Interviewer: The target is a phage tail terminator family protein from Eubacteriales: MIPLKSILFATTKAVAENFPQDVYIEDDNTQGFDKSCFFVQILPISSSAITRISNLRTISVSIKYLQQAGESITNIYDASDRLERIFGRTLFVDDTYLTVDDIESNIYSDEVGRILDFMIHLDFDDIKYSQYTGPLDNPDSEPTEYELMKELHLQLNELRNITIEADDPTLPIVDKAIVDISKLLEN

The starting design is a 63-residue minibinder: SKAFQVIGIMSKANAELEATLKEMKKGAGGRTMEILNRKSLQVRRMKKTEKELVRVATRNALQ

The predicted pose of the binder on its target:
């Protein structure tokens, strides 16, 4: 299993090698910054992965570029273009390449200045039990339809538990899906 | 089959969630954006699980 800290360090290293700005992995500055910088974090993983011989992992890494007040907006676009070149295909983690499945960026403003939130989406099969990962064909090693349906039901409940203080229009969608699937899982 | 009915439920839910989250992000900043990104990650995970269910259910239907 690839350690999360290895993904974090590989990402911060790639940013540090390609940008002059400081790169941080903790957001402990509560007053804004005197100069532009990067923050890199792995989004929290609420995973109840299926415990078979393979484990599908979906990990997102956030690279935030915090633009200094008064800095030209073209610098945020330049940062975005450069990040896409660095992370658009693969991420080298330890001694292996992980494929970047997708990237996504958002630009927003807060009281401190403009922020680019550049998201890297990694999707890979991470094996839990190395002694059971051989080429031996074992039908019981694959997830069943029932196990996958239960996993979807669990993932919907996990989504429901990600709360926001405002009115949340995703909740009716999630709750309907939970109810409908629950009915199907009952005999 | 139950699997194909769940696939239908999830396909619709995932599409609606993606559209809803996209709209919510247009007005969001800081803390709210971080929470919405976590929701989007979960939707992305559900889409991958749905694809796996499609693969397994399709294989089983061909048997």

What does the site look like?

Designer: The binder's first helix lies along a largely hydrophobic, helical surface of the target. Its second helix also reaches loops and strands rich in acidic residues. All structures and changes in binding here are computed, not measured.

Interviewer: The first candidate is E to H at position 52, in the second helix, where the glutamate rests against target L148. Is it predicted to outperform the starting design?

Designer: Yes, and it becomes the working design. Histidine keeps that contact, touches target P143 and hydrogen-bonds to target E142, while binder N37 gains contact with target M119. A hydrogen-bond donor probably suits this acidic neighborhood better than another negative charge.

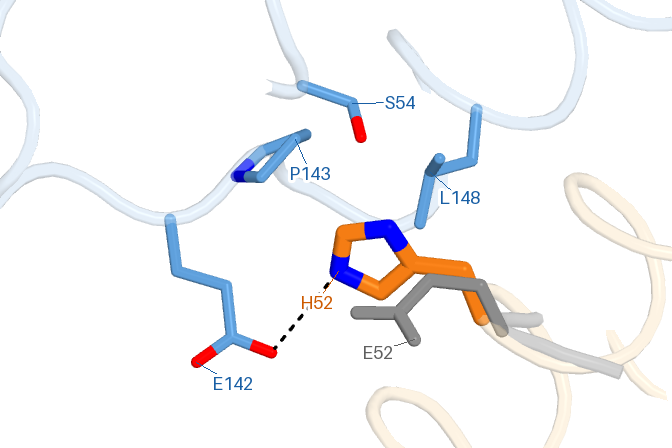
E to H at position 52, with the old side chain gray, the new one orange, and target S54, E142, P143 and L148 blue. In every panel, a dashed line is a polar contact in that particular model; a bond that most other predictions lack is treated as absent in the text.

Interviewer: Binder E16, in the first helix, touches target I173. If I introduce E to M at position 16, does binding go down?

Designer: No, predicted binding holds steady, and the edit is not kept. Methionine meets the same isoleucine, and binder N60 settles against target E145. Extra hydrophobicity here seems to add little.

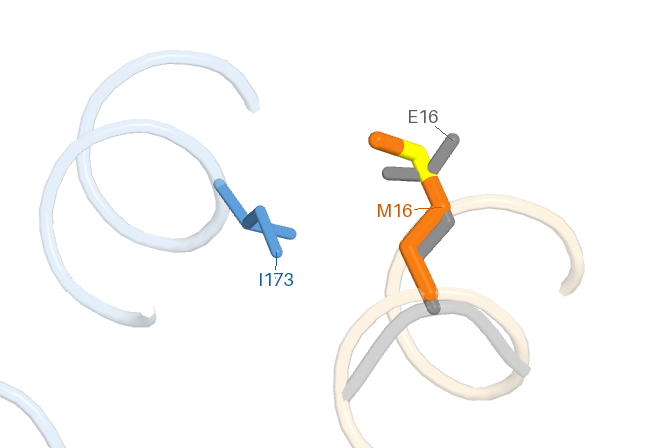
E to M at position 16, beside target I173.

Interviewer: What would you expect from L to A at position 53 with R to I at position 59? The leucine contacts target E145, L148 and M149, and the arginine forms a salt bridge with target E142.

Designer: Probably no real change, so the working design stands. Alanine retains only target L148, and isoleucine finds no stable partner. Elsewhere, binder K2 loses target M149, while binder V6, T49 and N60 gain packing, which may compensate.

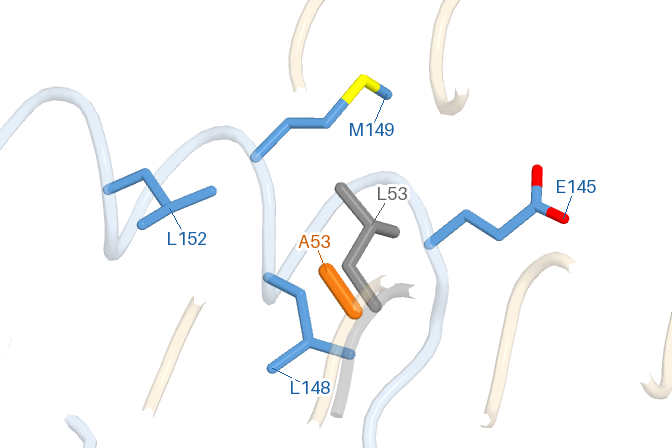
L to A at position 53, with target E145, L148, M149 and L152.

Interviewer: Consider I to W at position 9 with R to M at position 38. The isoleucine sits against target A177, D180 and I181, the arginine against target I162. Does the pair raise, lower or preserve binding?

Designer: It raises predicted binding, and both edits join H52 in the working design. Tryptophan trades target A177 for L184, keeping the other partners, and methionine stays on target I162. The broad ring may cover the target helix better, and an uncharged chain may suit the isoleucine, but neither edit can be credited alone.

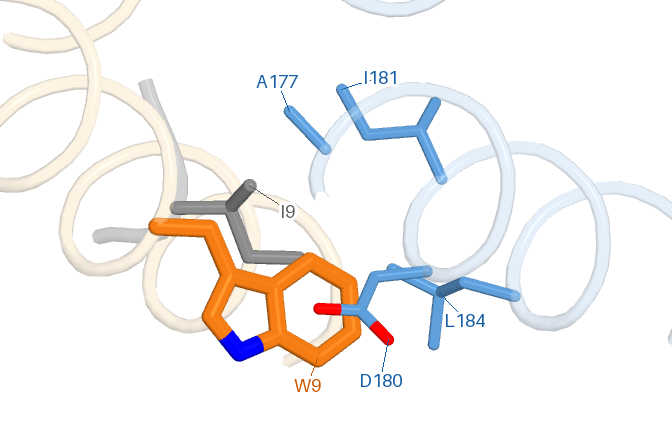
I to W at position 9, with target A177, D180, I181 and L184.

Interviewer: Binder K39 lies against target L159 and I162, hydrogen-bonds to the latter's backbone and pairs with target D168. Does K to A at position 39 outperform the working design?

Designer: No, it is predicted to underperform. Alanine only grazes target L159 and I162 and makes neither polar interaction. This target loop apparently needs lysine's reach and charged tip.

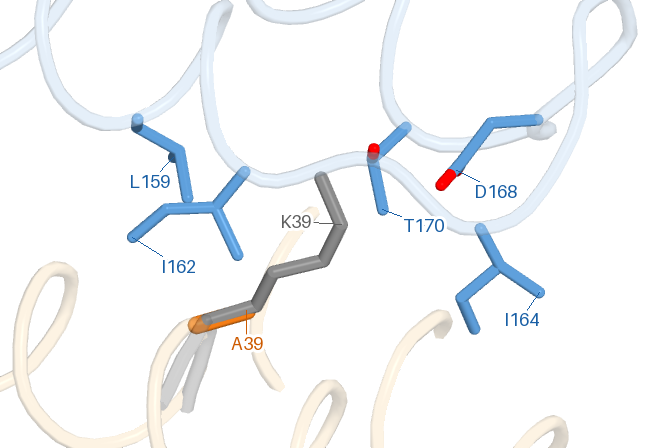
K to A at position 39, with target L159, I162, I164, D168 and T170.

Interviewer: Binder K48 forms salt bridges with D101 and D123 on the target's strands. If I introduce K to R at position 48, does binding go down?

Designer: Yes, it drops in the prediction. Arginine touches target L56 and D123 but makes neither salt bridge, although binder M38 gains target P44. The charge is unchanged, so lysine's compact tip probably fits the aspartates better.

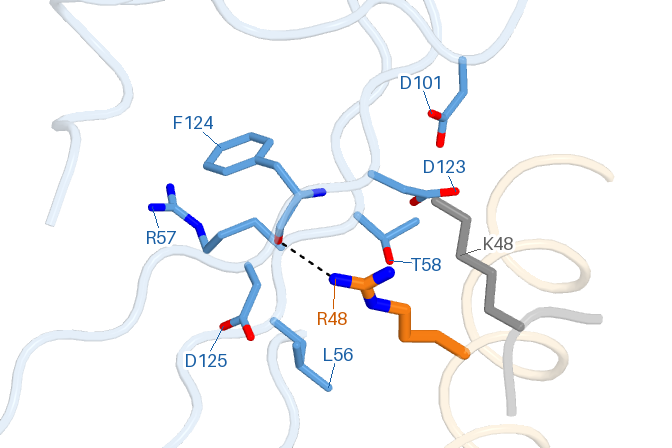
K to R at position 48, with target residues including L56, D101 and D123.

Interviewer: Binder L17 nestles among target L159, T170, I173 and V174. What would you expect L to M at position 17 to do, if anything?

Designer: Probably weaken binding, so leucine stays. Methionine has the same partners, and the contacts don't explain the loss. Perhaps the branched, less flexible leucine fits more snugly.

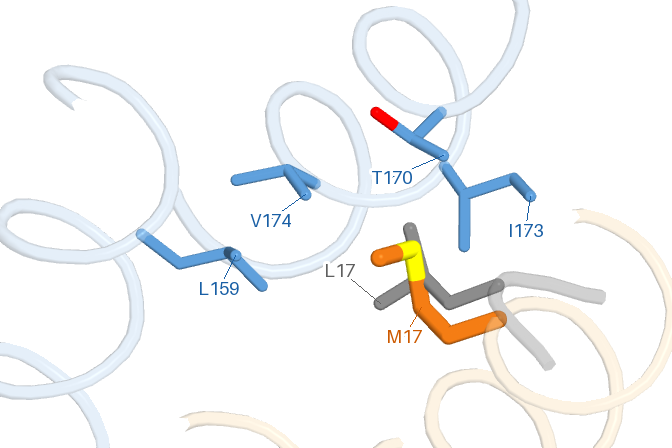
L to M at position 17, among target L159, T170, I173 and V174.

Interviewer: Consider M to Q at position 24 with K to R at position 48. The methionine touches target D168 and P169, and the lysine bridges target D101 and D123. Does binding rise, fall or hold?

Designer: It is predicted to fall. Glutamine keeps target P169 and hydrogen-bonds to D168, while arginine again lacks both bridges. Binder K39 trades its backbone hydrogen bond for bonds to target T163 and T170. Arginine could account for the loss, leaving glutamine's own effect unclear.

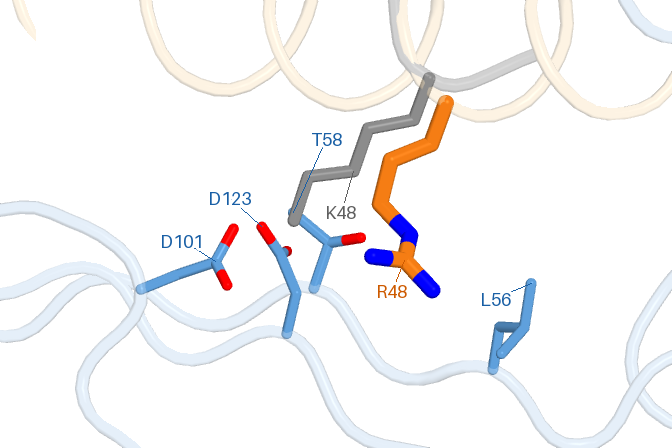
K to R at position 48, with target L56, T58, D101 and D123.

Interviewer: Binder I35 contacts target I164. Does I to V at position 35, again with K to R at position 48, beat the working design?

Designer: No, its computed binding is weaker. Valine loses target I164 and only brushes I162. Arginine bridges to target D123 but not D101, and binder K39 shifts its hydrogen bond from target I162 to T163. Either edit could contribute.

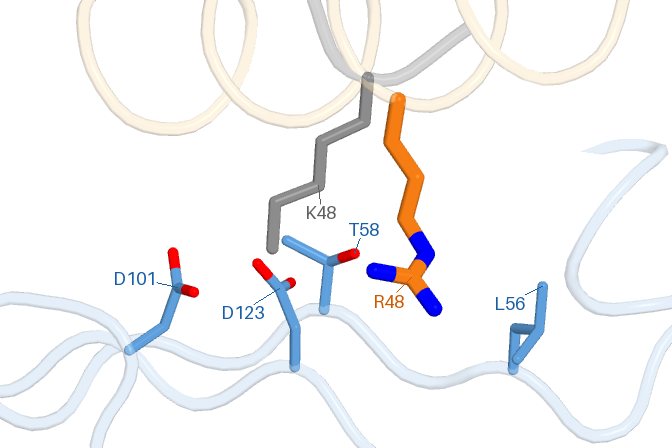
K to R at position 48, near target L56, T58, D101 and D123.

Interviewer: Binder A3, early in the first helix, touches target E145. If I combine A to P at position 3 with K to R at position 48, does binding go down?

Designer: Yes, the prediction is a drop. Proline keeps that contact, and binder M38 and L41 gain packing, but arginine bridges only to target D123. Every candidate with this arginine lacks the bridge to target D101, making that a plausible cause.

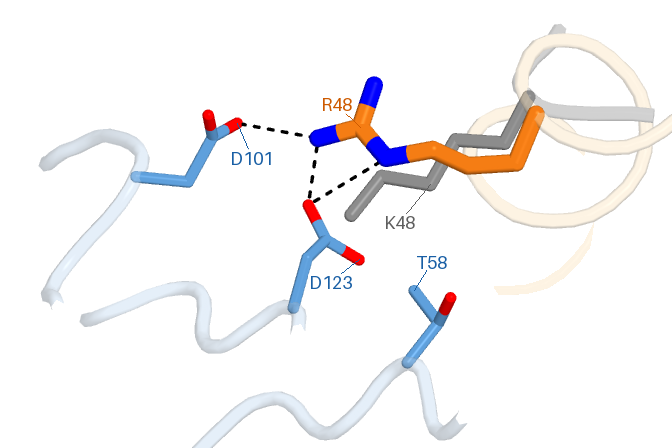
K to R at position 48, beside target T58, D101 and D123.

Interviewer: Back at the binder glutamate touching target I173, what would you expect from E to L at position 16?

Designer: Probably weaker binding. Leucine still touches that isoleucine, so the contacts offer no explanation. With methionine neutral and leucine worse, shape may matter more here than hydrophobicity.

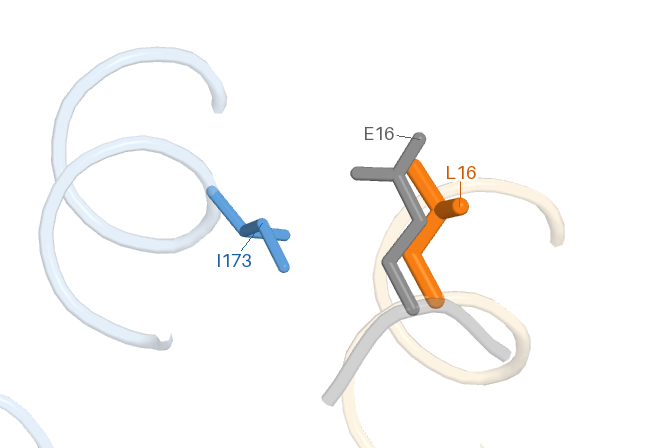
E to L at position 16, beside target I173.

Interviewer: Consider A to P at position 3 with R to K at position 45. The alanine meets target E145, and the arginine lies against target I45 and T58. Is binding raised, lowered or preserved?

Designer: Lowered, by prediction. Proline keeps target E145. Lysine keeps target T58 and hydrogen-bonds to the backbone of target S48, but loses I45. Binder L36, K39 and L41 gain contacts without rescuing the pair. Arginine's broader surface may matter, though proline could share the blame.

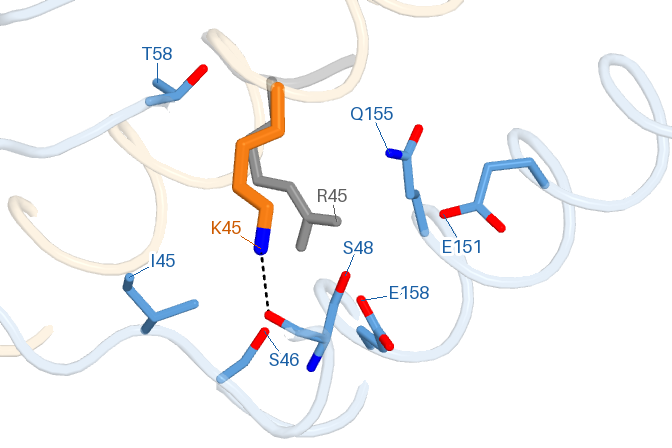
R to K at position 45, with target residues including I45, S48 and T58.

Interviewer: Next is M to Y at position 24, beside target D168 and P169, with L to W at position 53, against target E145, L148 and M149. Does it outperform the working design?

Designer: No, it is predicted to do far worse. No reliable bound arrangement emerges, so there are no new contacts to describe. One or both rings may be too bulky, but that is conjecture.

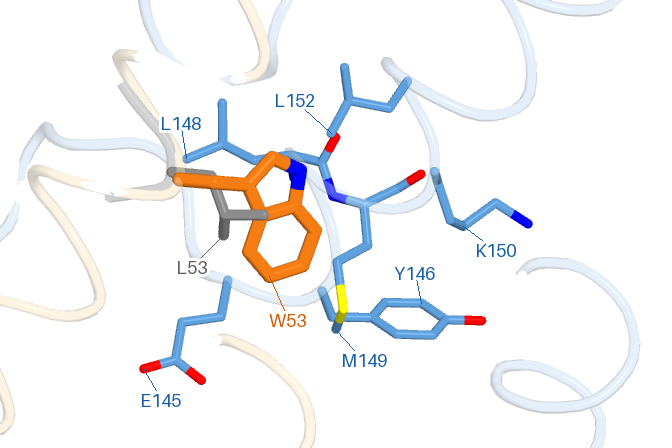
L to W at position 53, overlaid on the working design's pose, with target residues including E145, L148 and M149.

Interviewer: Binder I35 contacts target I164, while binder T49 touches target E151 and L152 and hydrogen-bonds to Q155. With I to A at position 35 and T to I at position 49, does binding go down?

Designer: Yes, modelled binding drops. Alanine only skims target I162, T163 and I164. The new isoleucine keeps threonine's packing but has no hydroxyl for the hydrogen bond. Either loss might be responsible.

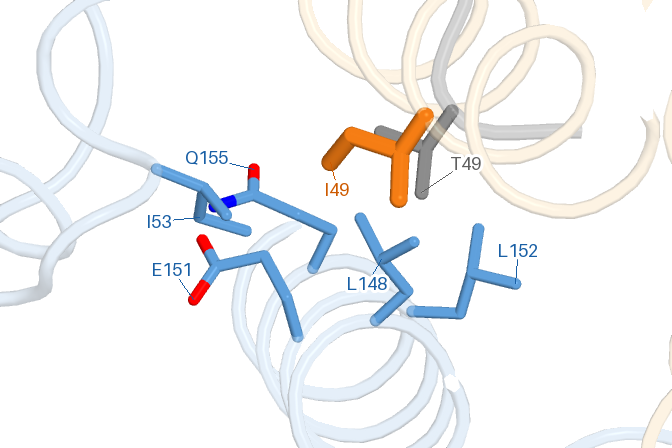
T to I at position 49, with target I53, L148, E151, L152 and Q155.

Interviewer: What would you expect from W to I at position 9 with K to A at position 39? The tryptophan covers target D180, I181 and L184, and the lysine engages target L159, I162 and D168.

Designer: Probably weaker binding. Isoleucine regains target A177 and gives up L184, while alanine makes only glancing contacts. Removing that lysine is unfavorable by itself, so this says little about tryptophan's own worth.

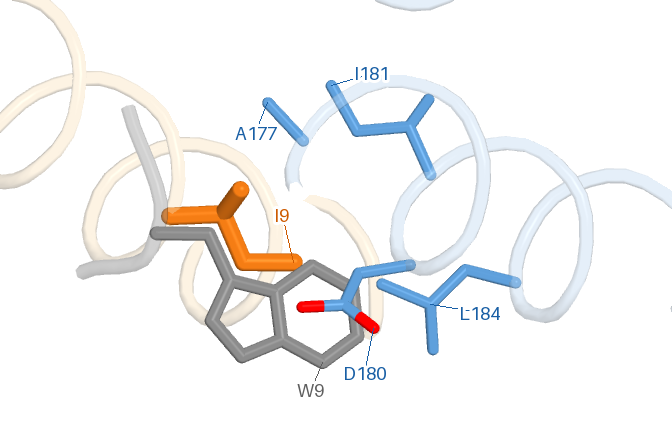
W to I at position 9, with target A177, D180, I181 and L184.

Interviewer: Which design comes out best overall?

Designer: The one with E to H at position 52, I to W at position 9 and R to M at position 38. Its interface is confidently modelled, and it is predicted to bind better than the start: SKAFQVIGWMSKANAELEATLKEMKKGAGGRTMEILNMKSLQVRRMKKTEKHLVRVATRNALQ

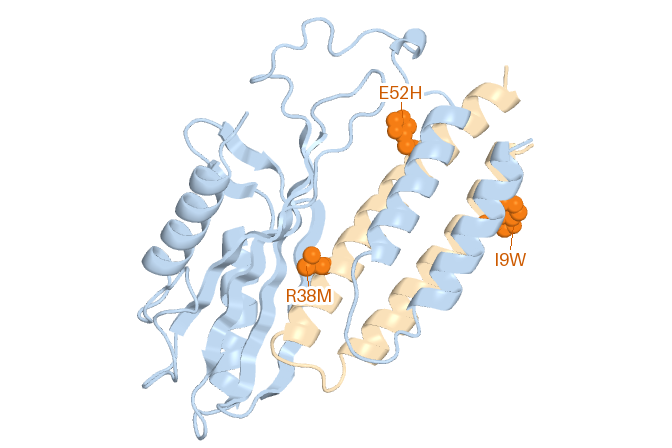
The final complex, with the target pale blue, the binder pale orange and the changed side chains as orange spheres.

Interviewer: What does this target want from a binder?

Designer: The predictions favor a hydrophobic face on the binder's first helix, formed by V6, W9, M10 and L17, with W9 supported only jointly with M38. On the second helix they favor well-placed polar groups: H52 for target E142, K39 for the target loop at I162 and D168, and K48 for target D101 and D123. Binder I35, R45 and T49 also look worth keeping, though that evidence comes from paired edits.

They argue against alanine at binder position 39, leucine at 16, and especially large aromatics at 24 and 53 together. Even conservative swaps, such as arginine at 48 or methionine at 17, weaken predicted binding, so this site appears to need the matching shape as well as the matching chemistry.